# Fitting a nanobody to RimP

The nanobody covers one face of a helix, a neighbouring strand and the loop that follows it on ribosome maturation factor RimP from Borrelia recurrentis. This surface mixes hydrophobic and charged side chains. All structures here are computer models, and all outcomes are predicted from them, not measured.

Target sequence: MVKISDNSEIYDLIKDVTYLLGISIIEINTFRKRDEFKIQIVLYKSDNFSVDMLCDLHKMILLKLEAVLKYNVSLEISTPGINRKIKSDREFKIFEGKKIKLMLNNDFEEGFILRAERDGFIFKTEYKKVKILYSNVKKAKLS

Starting nanobody: QVQLQESGGGLVQPGGSLRLSCAASGFTFSNYIMSWVRQAPGEGREWVSRIRSADDKTYYADSVKGRFTIARDNVKNTLYLLMDSLKSDDTAVYYCARYDITDPNRRMTLYWGQGTQVTVSS

Modelled complex:
Amino acid sequence: MVKISDNSEIYDLIKDVTYLLGISIIEINTFRKRDEFKIQIVLYKSDNFSVDMLCDLHKMILLKLEAVLKYNVSLEISTPGINRKIKSDREFKIFEGKKIKLMLNNDFEEGFILRAERDGFIFKTEYKKVKILYSNVKKAKLS
Amino acid sequence: QVQLQESGGGLVQPGGSLRLSCAASGFTFSNYIMSWVRQAPGEGREWVSRIRSADDKTYYADSVKGRFTIARDNVKNTLYLLMDSLKSDDTAVYYCARYDITDPNRRMTLYWGQGTQVTVSS
């Protein structure tokens, strides 16, 4: 029986379910309180989730988790909202094709993640298509 | 305060029928997607049926299709599971569950009832 000791083990348990459905796992957060284990998972699919798909995902993920966990589990799933800050370089690959607000200086500029690369991404606006190094990004948000 | 209270379980012979009820209070019942989930001793949970809030569209596990009917009464704030042609495999604790979905991030959790025991014995 596999013991769950960190978020990477939770990721490994559910990734096959999400991969088959074309769904990316954005975040996993775990919280332990007295007699409760709370798990929050942020999921992303480029063509949005229906309410029925959310219900099915919640069921499938909860059943996978309960097959190995010995604690009561409170599962919350969600999707990234508008204005969610992009929190890591890998998220630019996950959000490839999405519209973002990008800050290189003190102002936001809107455009699309056209293609994510190892050290940066191609940012497309109405007027330009330019490579942005991840190191130069002050902030980026979903739009 | 939010409450879900199941009732209507009991001992029944194979081929028999039962109606489970889930009395809801403390929230606007008609706005919520609801589900029946069962768990037999030593086994995982099985989603038996789900009913949507807006159009009352229903979903059933293959194991119960044609035998079980989920229904809701938005006047009495009660969810029902009508169980016909019961088999020994239907023996389980049956839970009522409410789907909590909040915007803007489509954050979903479940709120569970206390459960009611159904025993089908020959």
């Amino acid at each position: 029986m596999v013991k769950i000791s960190d978020n990477s083990e939770i990721y490994d348990l559910i990734k096959d379910v999400t991969y088959l459905l074309g769904i990316s796992i954005i975040e996993i957060n775990t919280f332990r309180k007295r007699d409760e284990f709370k798990i929050q998972i942020v999921l992303y699919k480029s063509d949005n989730f229906s309410v029925d798909m959310l219900c099915d995902l919640h069921k499938m993920i909860l059943l996978k988790l309960e097959a190995v966990l010995k604690y009561n589990v409170s599962l919350e799933i969600s999707t990234p909202g508008i204005n969610r800050k992009i929190k890591s370089d890998r998220e630019f690959k996950i959000f490839e094709g999405k519209k973002i607000k990008l800050m290189l200086n003190n102002d936001f500029e809107e455009g699309f993640i056209l293609r994510a690369e190892r050290d940066g991404f191609i940012f497309k606006t109405e007027y330009k298509k330019v490579k942005i190094l991840y190191s130069n990004v002050k902030k980026a948000k979903l739009s | 305060q939010v409450q879900l209270q199941e009732s209507g379980g009991g001992l029944v012979q194979p081929g028999g029928s039962l109606r489970l009820s889930c009395a809801a209070s403390g929230f606007t019942f008609s706005n919520y997607i609801m589900s029946w989930v069962r768990q037999a001793p030593g086994e995982g949970r099985e989603w038996v049926s789900r009913i949507r809030s807006a159009d009352d569209k229903t979903y059933y596990a293959d194991s119960v299709k044609g035998r079980f009917t989920i229904a809701r009464d938005n006047v009495k704030n009660t969810l029902y599971l009508l169980m016909d042609s019961l088999k020994s495999d239907d023996t389980a604790v049956y839970y009522c569950a409410r789907y909590d979905i909040t915007d803007p991030n489509r954050r979903m959790t479940l709120y569970w009832g206390q459960g009611t025991q159904v025993t089908v014995s020959s």

Numbering is sequential along each chain. At the start, the nanobody's framework and CDR2 meet the helix, while CDR3 reaches the helix, strand and loop. Substitutions are always in the nanobody, and each design is built on and compared with the best design so far.

## 1. What do R106L and M108L do together?

The design ranks better than the start, and both CDR3 substitutions are carried forward. Leu106 keeps the arginine's contact with target Leu54 and adds one with target Thr79. Leu108 gives up packing against target Ile77 but retains the backbone hydrogen bond to it, and still rests on target Leu54, Cys55 and His58. Leucine plausibly suits this largely nonpolar patch, though neither substitution can be credited alone.

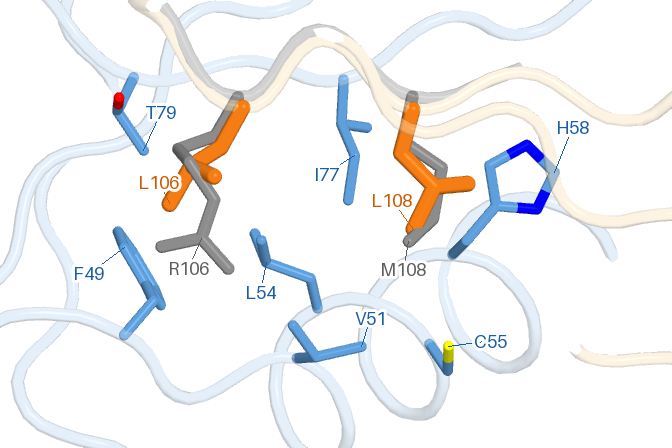
R106L and M108L, with old side chains in gray, new ones in orange and target residues, including Leu54, His58 and Thr79, in blue. In every panel, a dashed line is a polar contact in that particular model; the text counts only contacts that most of the models share.

## 2. How does Y99F with N105G, L106R and L108M fare?

It scores far below the best design so far. Besides undoing both leucines, it strips a hydroxyl and a side chain from CDR3. Yet Phe99 still touches target Cys55, and Gly105 still bonds to target Thr79, so the contacts do not explain a drop this large.

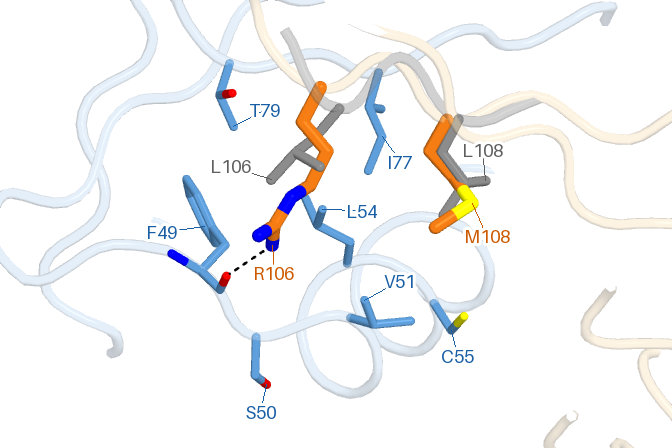
L106R and L108M beside target Phe49, Leu54, Cys55 and Ile77.

## 3. What if R52N is paired with L108M?

The pair ranks far worse. In CDR2, Arg52's salt bridge to target Asp52 becomes a hydrogen bond from neutral asparagine, whereas Met108 makes the same contacts as leucine. The lost charge pair is the likelier cause, although it is not tested alone.

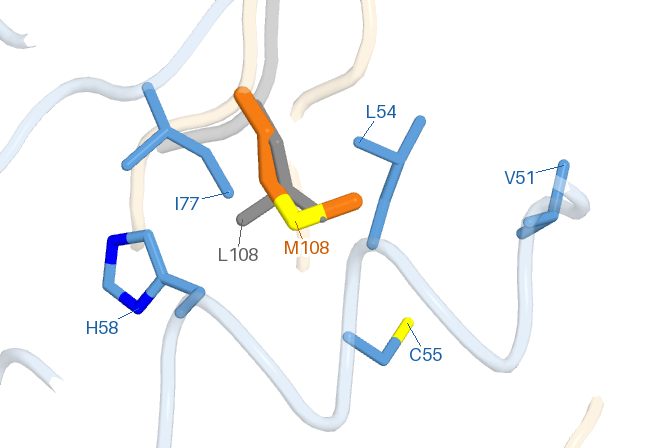
L108M among target Leu54, Cys55, His58 and Ile77.

## 4. What comes of R50I, R52N, L108W and T109Y?

This design ranks far worse, and its position on RimP is uncertain. It removes the CDR2 arginines that pair with target Asp52 and Asp56, and puts large rings where Leu108 meets the helix and Thr109 meets target Glu76. Lost charge and crowding are both possible reasons.

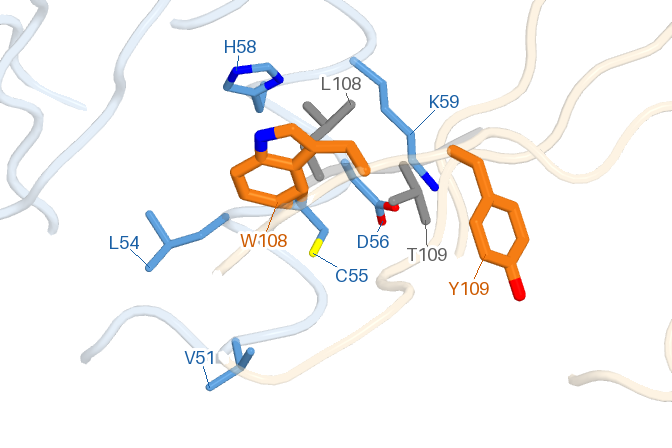
L108W and T109Y near target Cys55, Asp56 and His58, with the old binder laid onto the new pose.

## 5. What does Y59K do?

It scores above the best design so far and takes its place. The CDR2 tyrosine's hydrogen bond to target Asp52 gives way to a lysine salt bridge with target Asp56. That attraction appears to outweigh the nearby positive charge of the target's own Lys59.

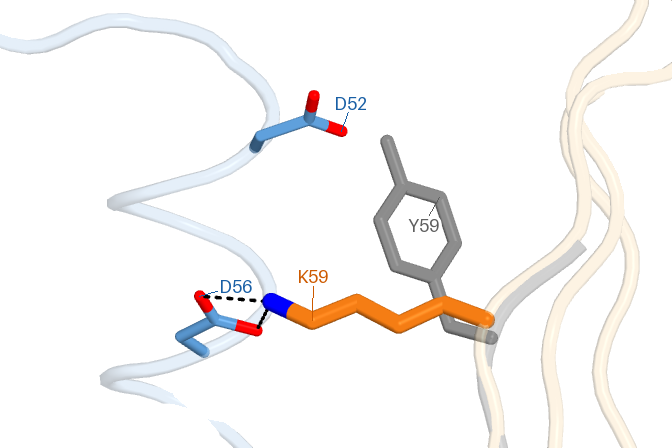
Y59K beside target Asp52 and Asp56.

## 6. Where do R52H, Y99W, N105L and L108A leave the design?

It ranks far worse. Ala108 holds the backbone bond to target Ile77 but no longer reaches target Leu54, Cys55 or His58. His52 offers target Asp52 a hydrogen bond in place of a salt bridge, while Leu105 loses a bond to target Gly81. Trp99's added contact with target His58 seems too little to compensate.

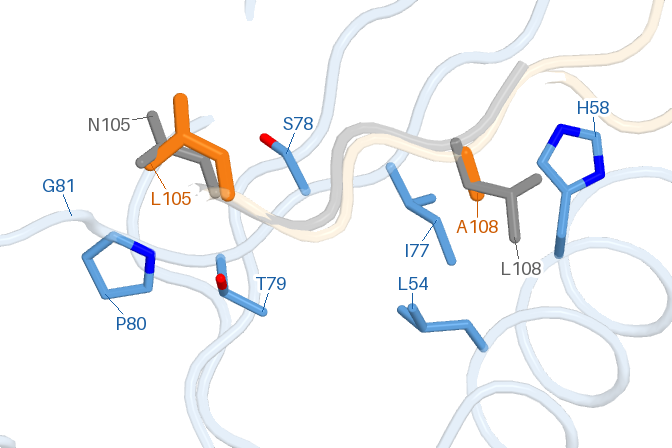
L108A and N105L with target Leu54, His58, Ile77 and Gly81.

## 7. What happens with Y99L alone?

The design scores far below the best so far and has no reliable modelled placement. Tyr99 lies against target Cys55, and leucine, although hydrophobic, does not stand in for it. The tyrosine may also help shape CDR3, a role its target contact would not reveal.

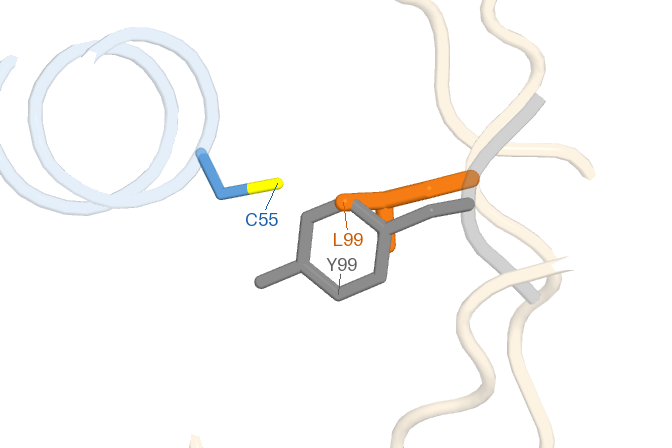
Y99L next to target Cys55.

## 8. How do K59Y, Y99N, N105G and L106R combine?

Together they rank far worse, leaving no trustworthy new contacts to inspect. They remove the lysine that pairs with target Asp56 and alter the CDR3 residues facing target Cys55, Thr79 and Leu54. Given design 7, losing Tyr99 could be enough.

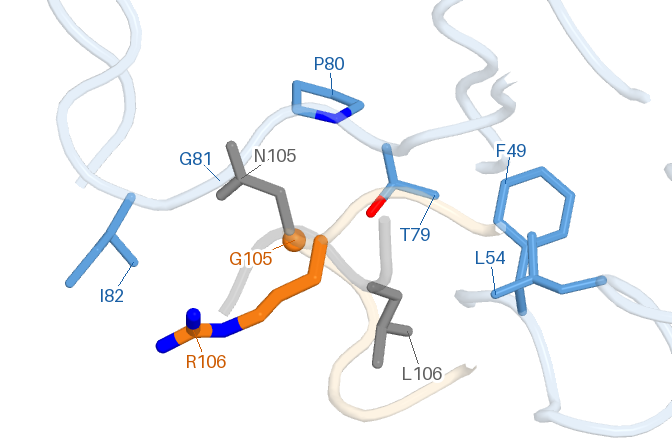
N105G and L106R near target Leu54, Thr79 and Gly81.

## 9. What is the effect of T109S?

The design ranks about the same, so threonine stays for now. Serine sits against Glu76 on the target strand just as threonine does, suggesting that the extra methyl group contributes little.

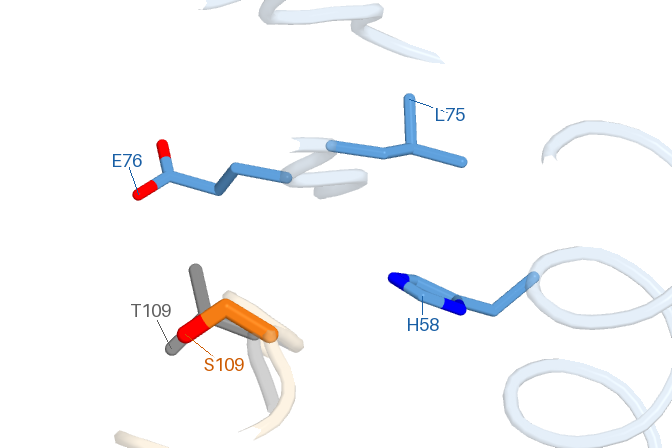
T109S beside target His58, Leu75 and Glu76.

## 10. What follows from I33V, R50D, I101W and L110T?

The result ranks far worse, with no dependable binding arrangement. R50D puts a negative charge where arginine pairs with target Asp52 and Asp56, making repulsion a likely contributor. The other substitutions could matter too: Leu110 rests on target His58, while Ile33 in CDR1 and Ile101 in CDR3 only graze target Val51.

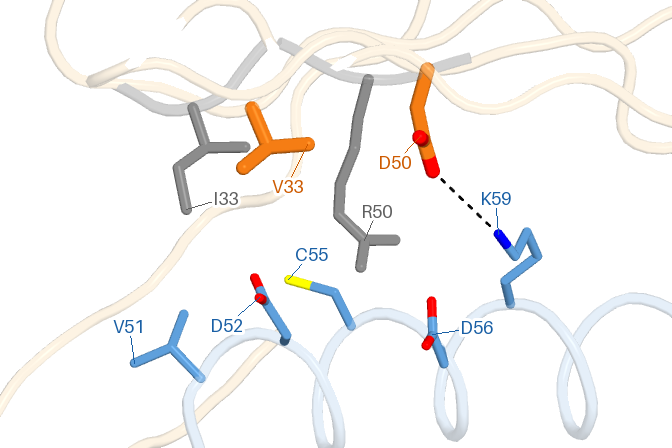
R50D and I33V with target Val51, Asp52 and Asp56.

## 11. How does N105F compare?

It scores below the best design so far. The backbone bonds to target Thr79 survive, but asparagine's hydrogen bond to the backbone of target Gly81 is replaced by simple packing. This target loop seems to prefer a small polar neighbour to an aromatic ring.

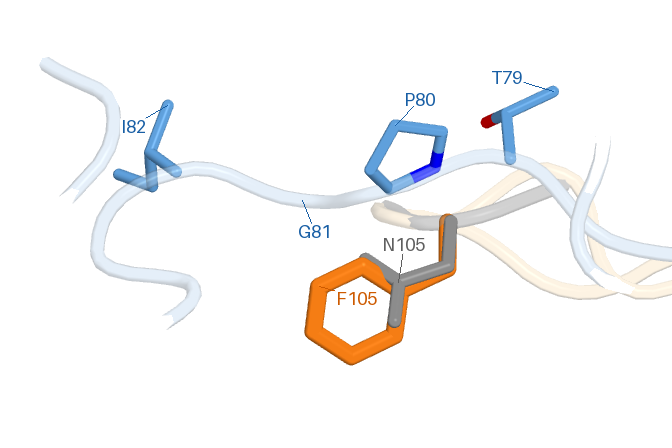
N105F beside target Thr79, Pro80, Gly81 and Ile82.

## 12. What about K59Y, D103G, P104S and T109S?

This design ranks slightly better, and all four substitutions are carried forward. Tyr59 trades the salt bridge with target Asp56 for its earlier hydrogen bond to target Asp52. In CDR3, position 103 still makes no steady contact, Ser104 brushes target Ile82 as well as Thr79, and Ser109 stays against target Glu76. A more flexible loop might help, but the contacts show no clear cause.

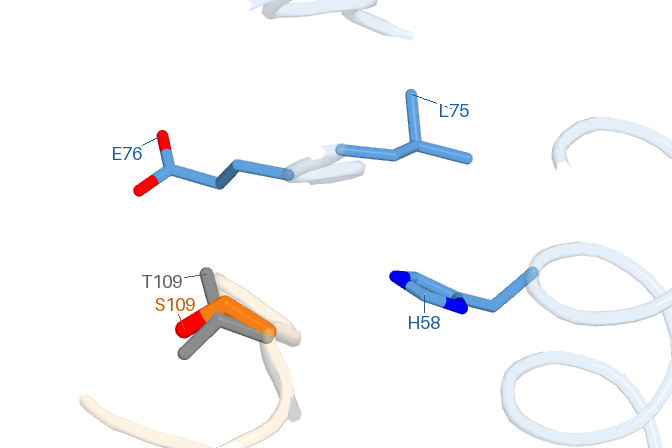
T109S with target His58, Leu75 and Glu76.

## 13. What do S104P, N105G, L106R and L108M bring?

The design scores far below the best so far. Pro104 loses serine's light touch on the target loop, and Gly105 keeps only part of the bonding to target Thr79. Arg106 bonds to that residue's backbone but loses leucine's packing, including against target Leu54, while Met108 adds packing with target Ile77. CDR3 appears to sit less well along the loop.

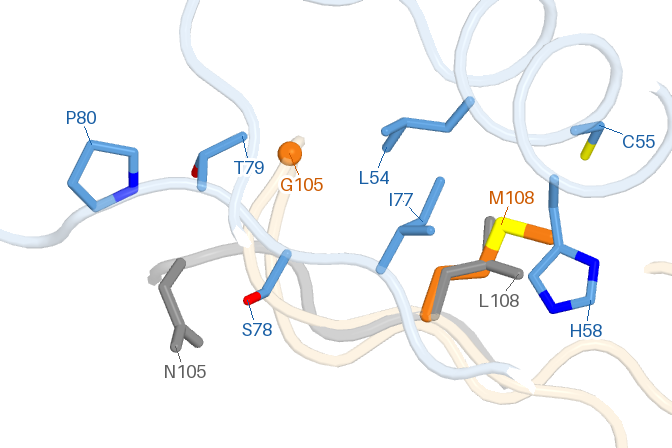
N105G and L108M with target Leu54, Ile77 and Thr79.

## 14. What if only L106R and L108M are made?

The design ranks slightly worse, consistent in direction with design 1. Arg106 still touches target Leu54 and bonds to the backbone of target Phe49, but loses packing on target Thr79. Met108 keeps leucine's contacts and adds packing with target Ile77. This mild cost suggests that the large drops in designs 2, 3 and 13 involve their other substitutions, with N105G common to designs 2 and 13.

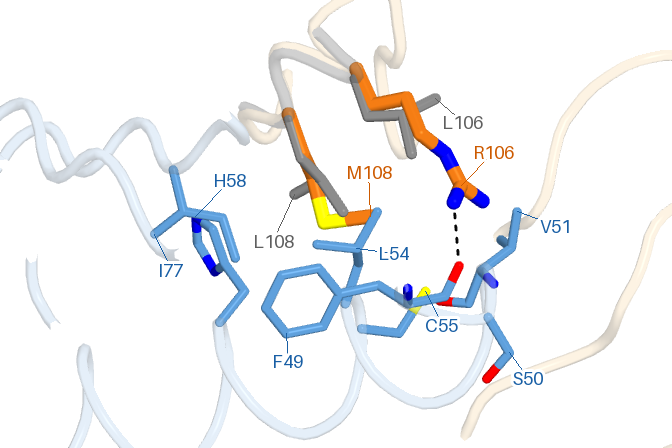
L106R and L108M near target Phe49, Leu54, His58 and Ile77.

## 15. How does N105W fare?

It ranks far worse. Trp105 lies against target Phe49, Ser50 and Val51, and the backbone-to-backbone bond with target Thr79 shifts to the nanobody's Leu106, which loses contact with target Leu54. As with phenylalanine, a bulky ring seems ill suited here, in this case apparently pulling CDR3 out of register.

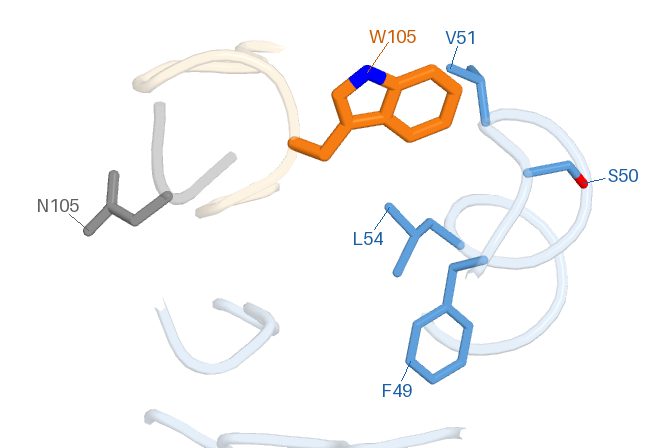
N105W near target Phe49, Ser50, Val51 and Leu54, with the old binder laid onto the new pose.

## 16. What results from R50W, Y59I, R107M and S109V?

The design scores far below the best so far and cannot be placed on RimP with confidence. Hydrophobic side chains replace the CDR2 partners of target Asp56 and Asp52, and the CDR3 residues lying on target Glu76 and Ser78. They probably match these polar surfaces poorly, though no single substitution is isolated.

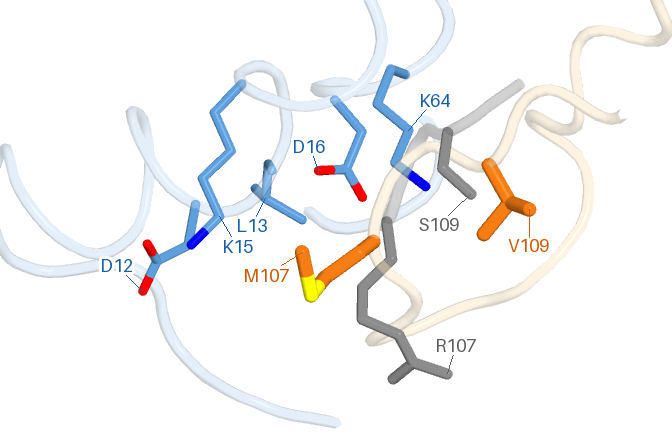
R107M and S109V near target Asp12, Lys15, Asp16 and Lys64, with the old binder laid onto the new pose.

## Which design comes out on top?

Design 12 is the best overall, ranking far better than the start with a confidently predicted interface. It carries D103G, P104S, R106L, M108L and T109S, all in CDR3, with position 59 back at its original tyrosine.

Final nanobody: QVQLQESGGGLVQPGGSLRLSCAASGFTFSNYIMSWVRQAPGEGREWVSRIRSADDKTYYADSVKGRFTIARDNVKNTLYLLMDSLKSDDTAVYYCARYDITGSNLRLSLYWGQGTQVTVSS

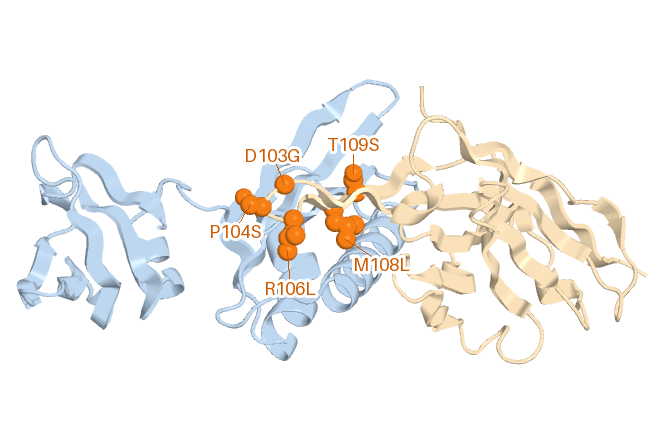
The final complex, with RimP in pale blue, the nanobody in pale orange and side chains that differ from the start as orange spheres.

## What does RimP want from a binder?

The predictions favor positive charge opposite target Asp52 and Asp56, supplied by the nanobody's Arg50 and Arg52, with either tyrosine or lysine at position 59. Over target Leu54, Cys55 and His58, they favor hydrophobic packing from the nanobody's Tyr99, Leu106, Leu108 and Leu110. Backbone bonds from positions 108 and 105 hold CDR3 against target Ile77 and Thr79. Asparagine is the preferred residue among those tried at 105, and serine or threonine serves at 109. Framework Arg45 pairs with target Glu66 and framework Trp47 covers target Lys59, Leu62 and Leu63, though neither position is varied.

Single substitutions argue against leucine at 99 and aromatic rings at 105. Combined ones suggest, less directly, avoiding loss or reversal of the charges at 50 and 52, glycine at 105, and very small or very large side chains at 108.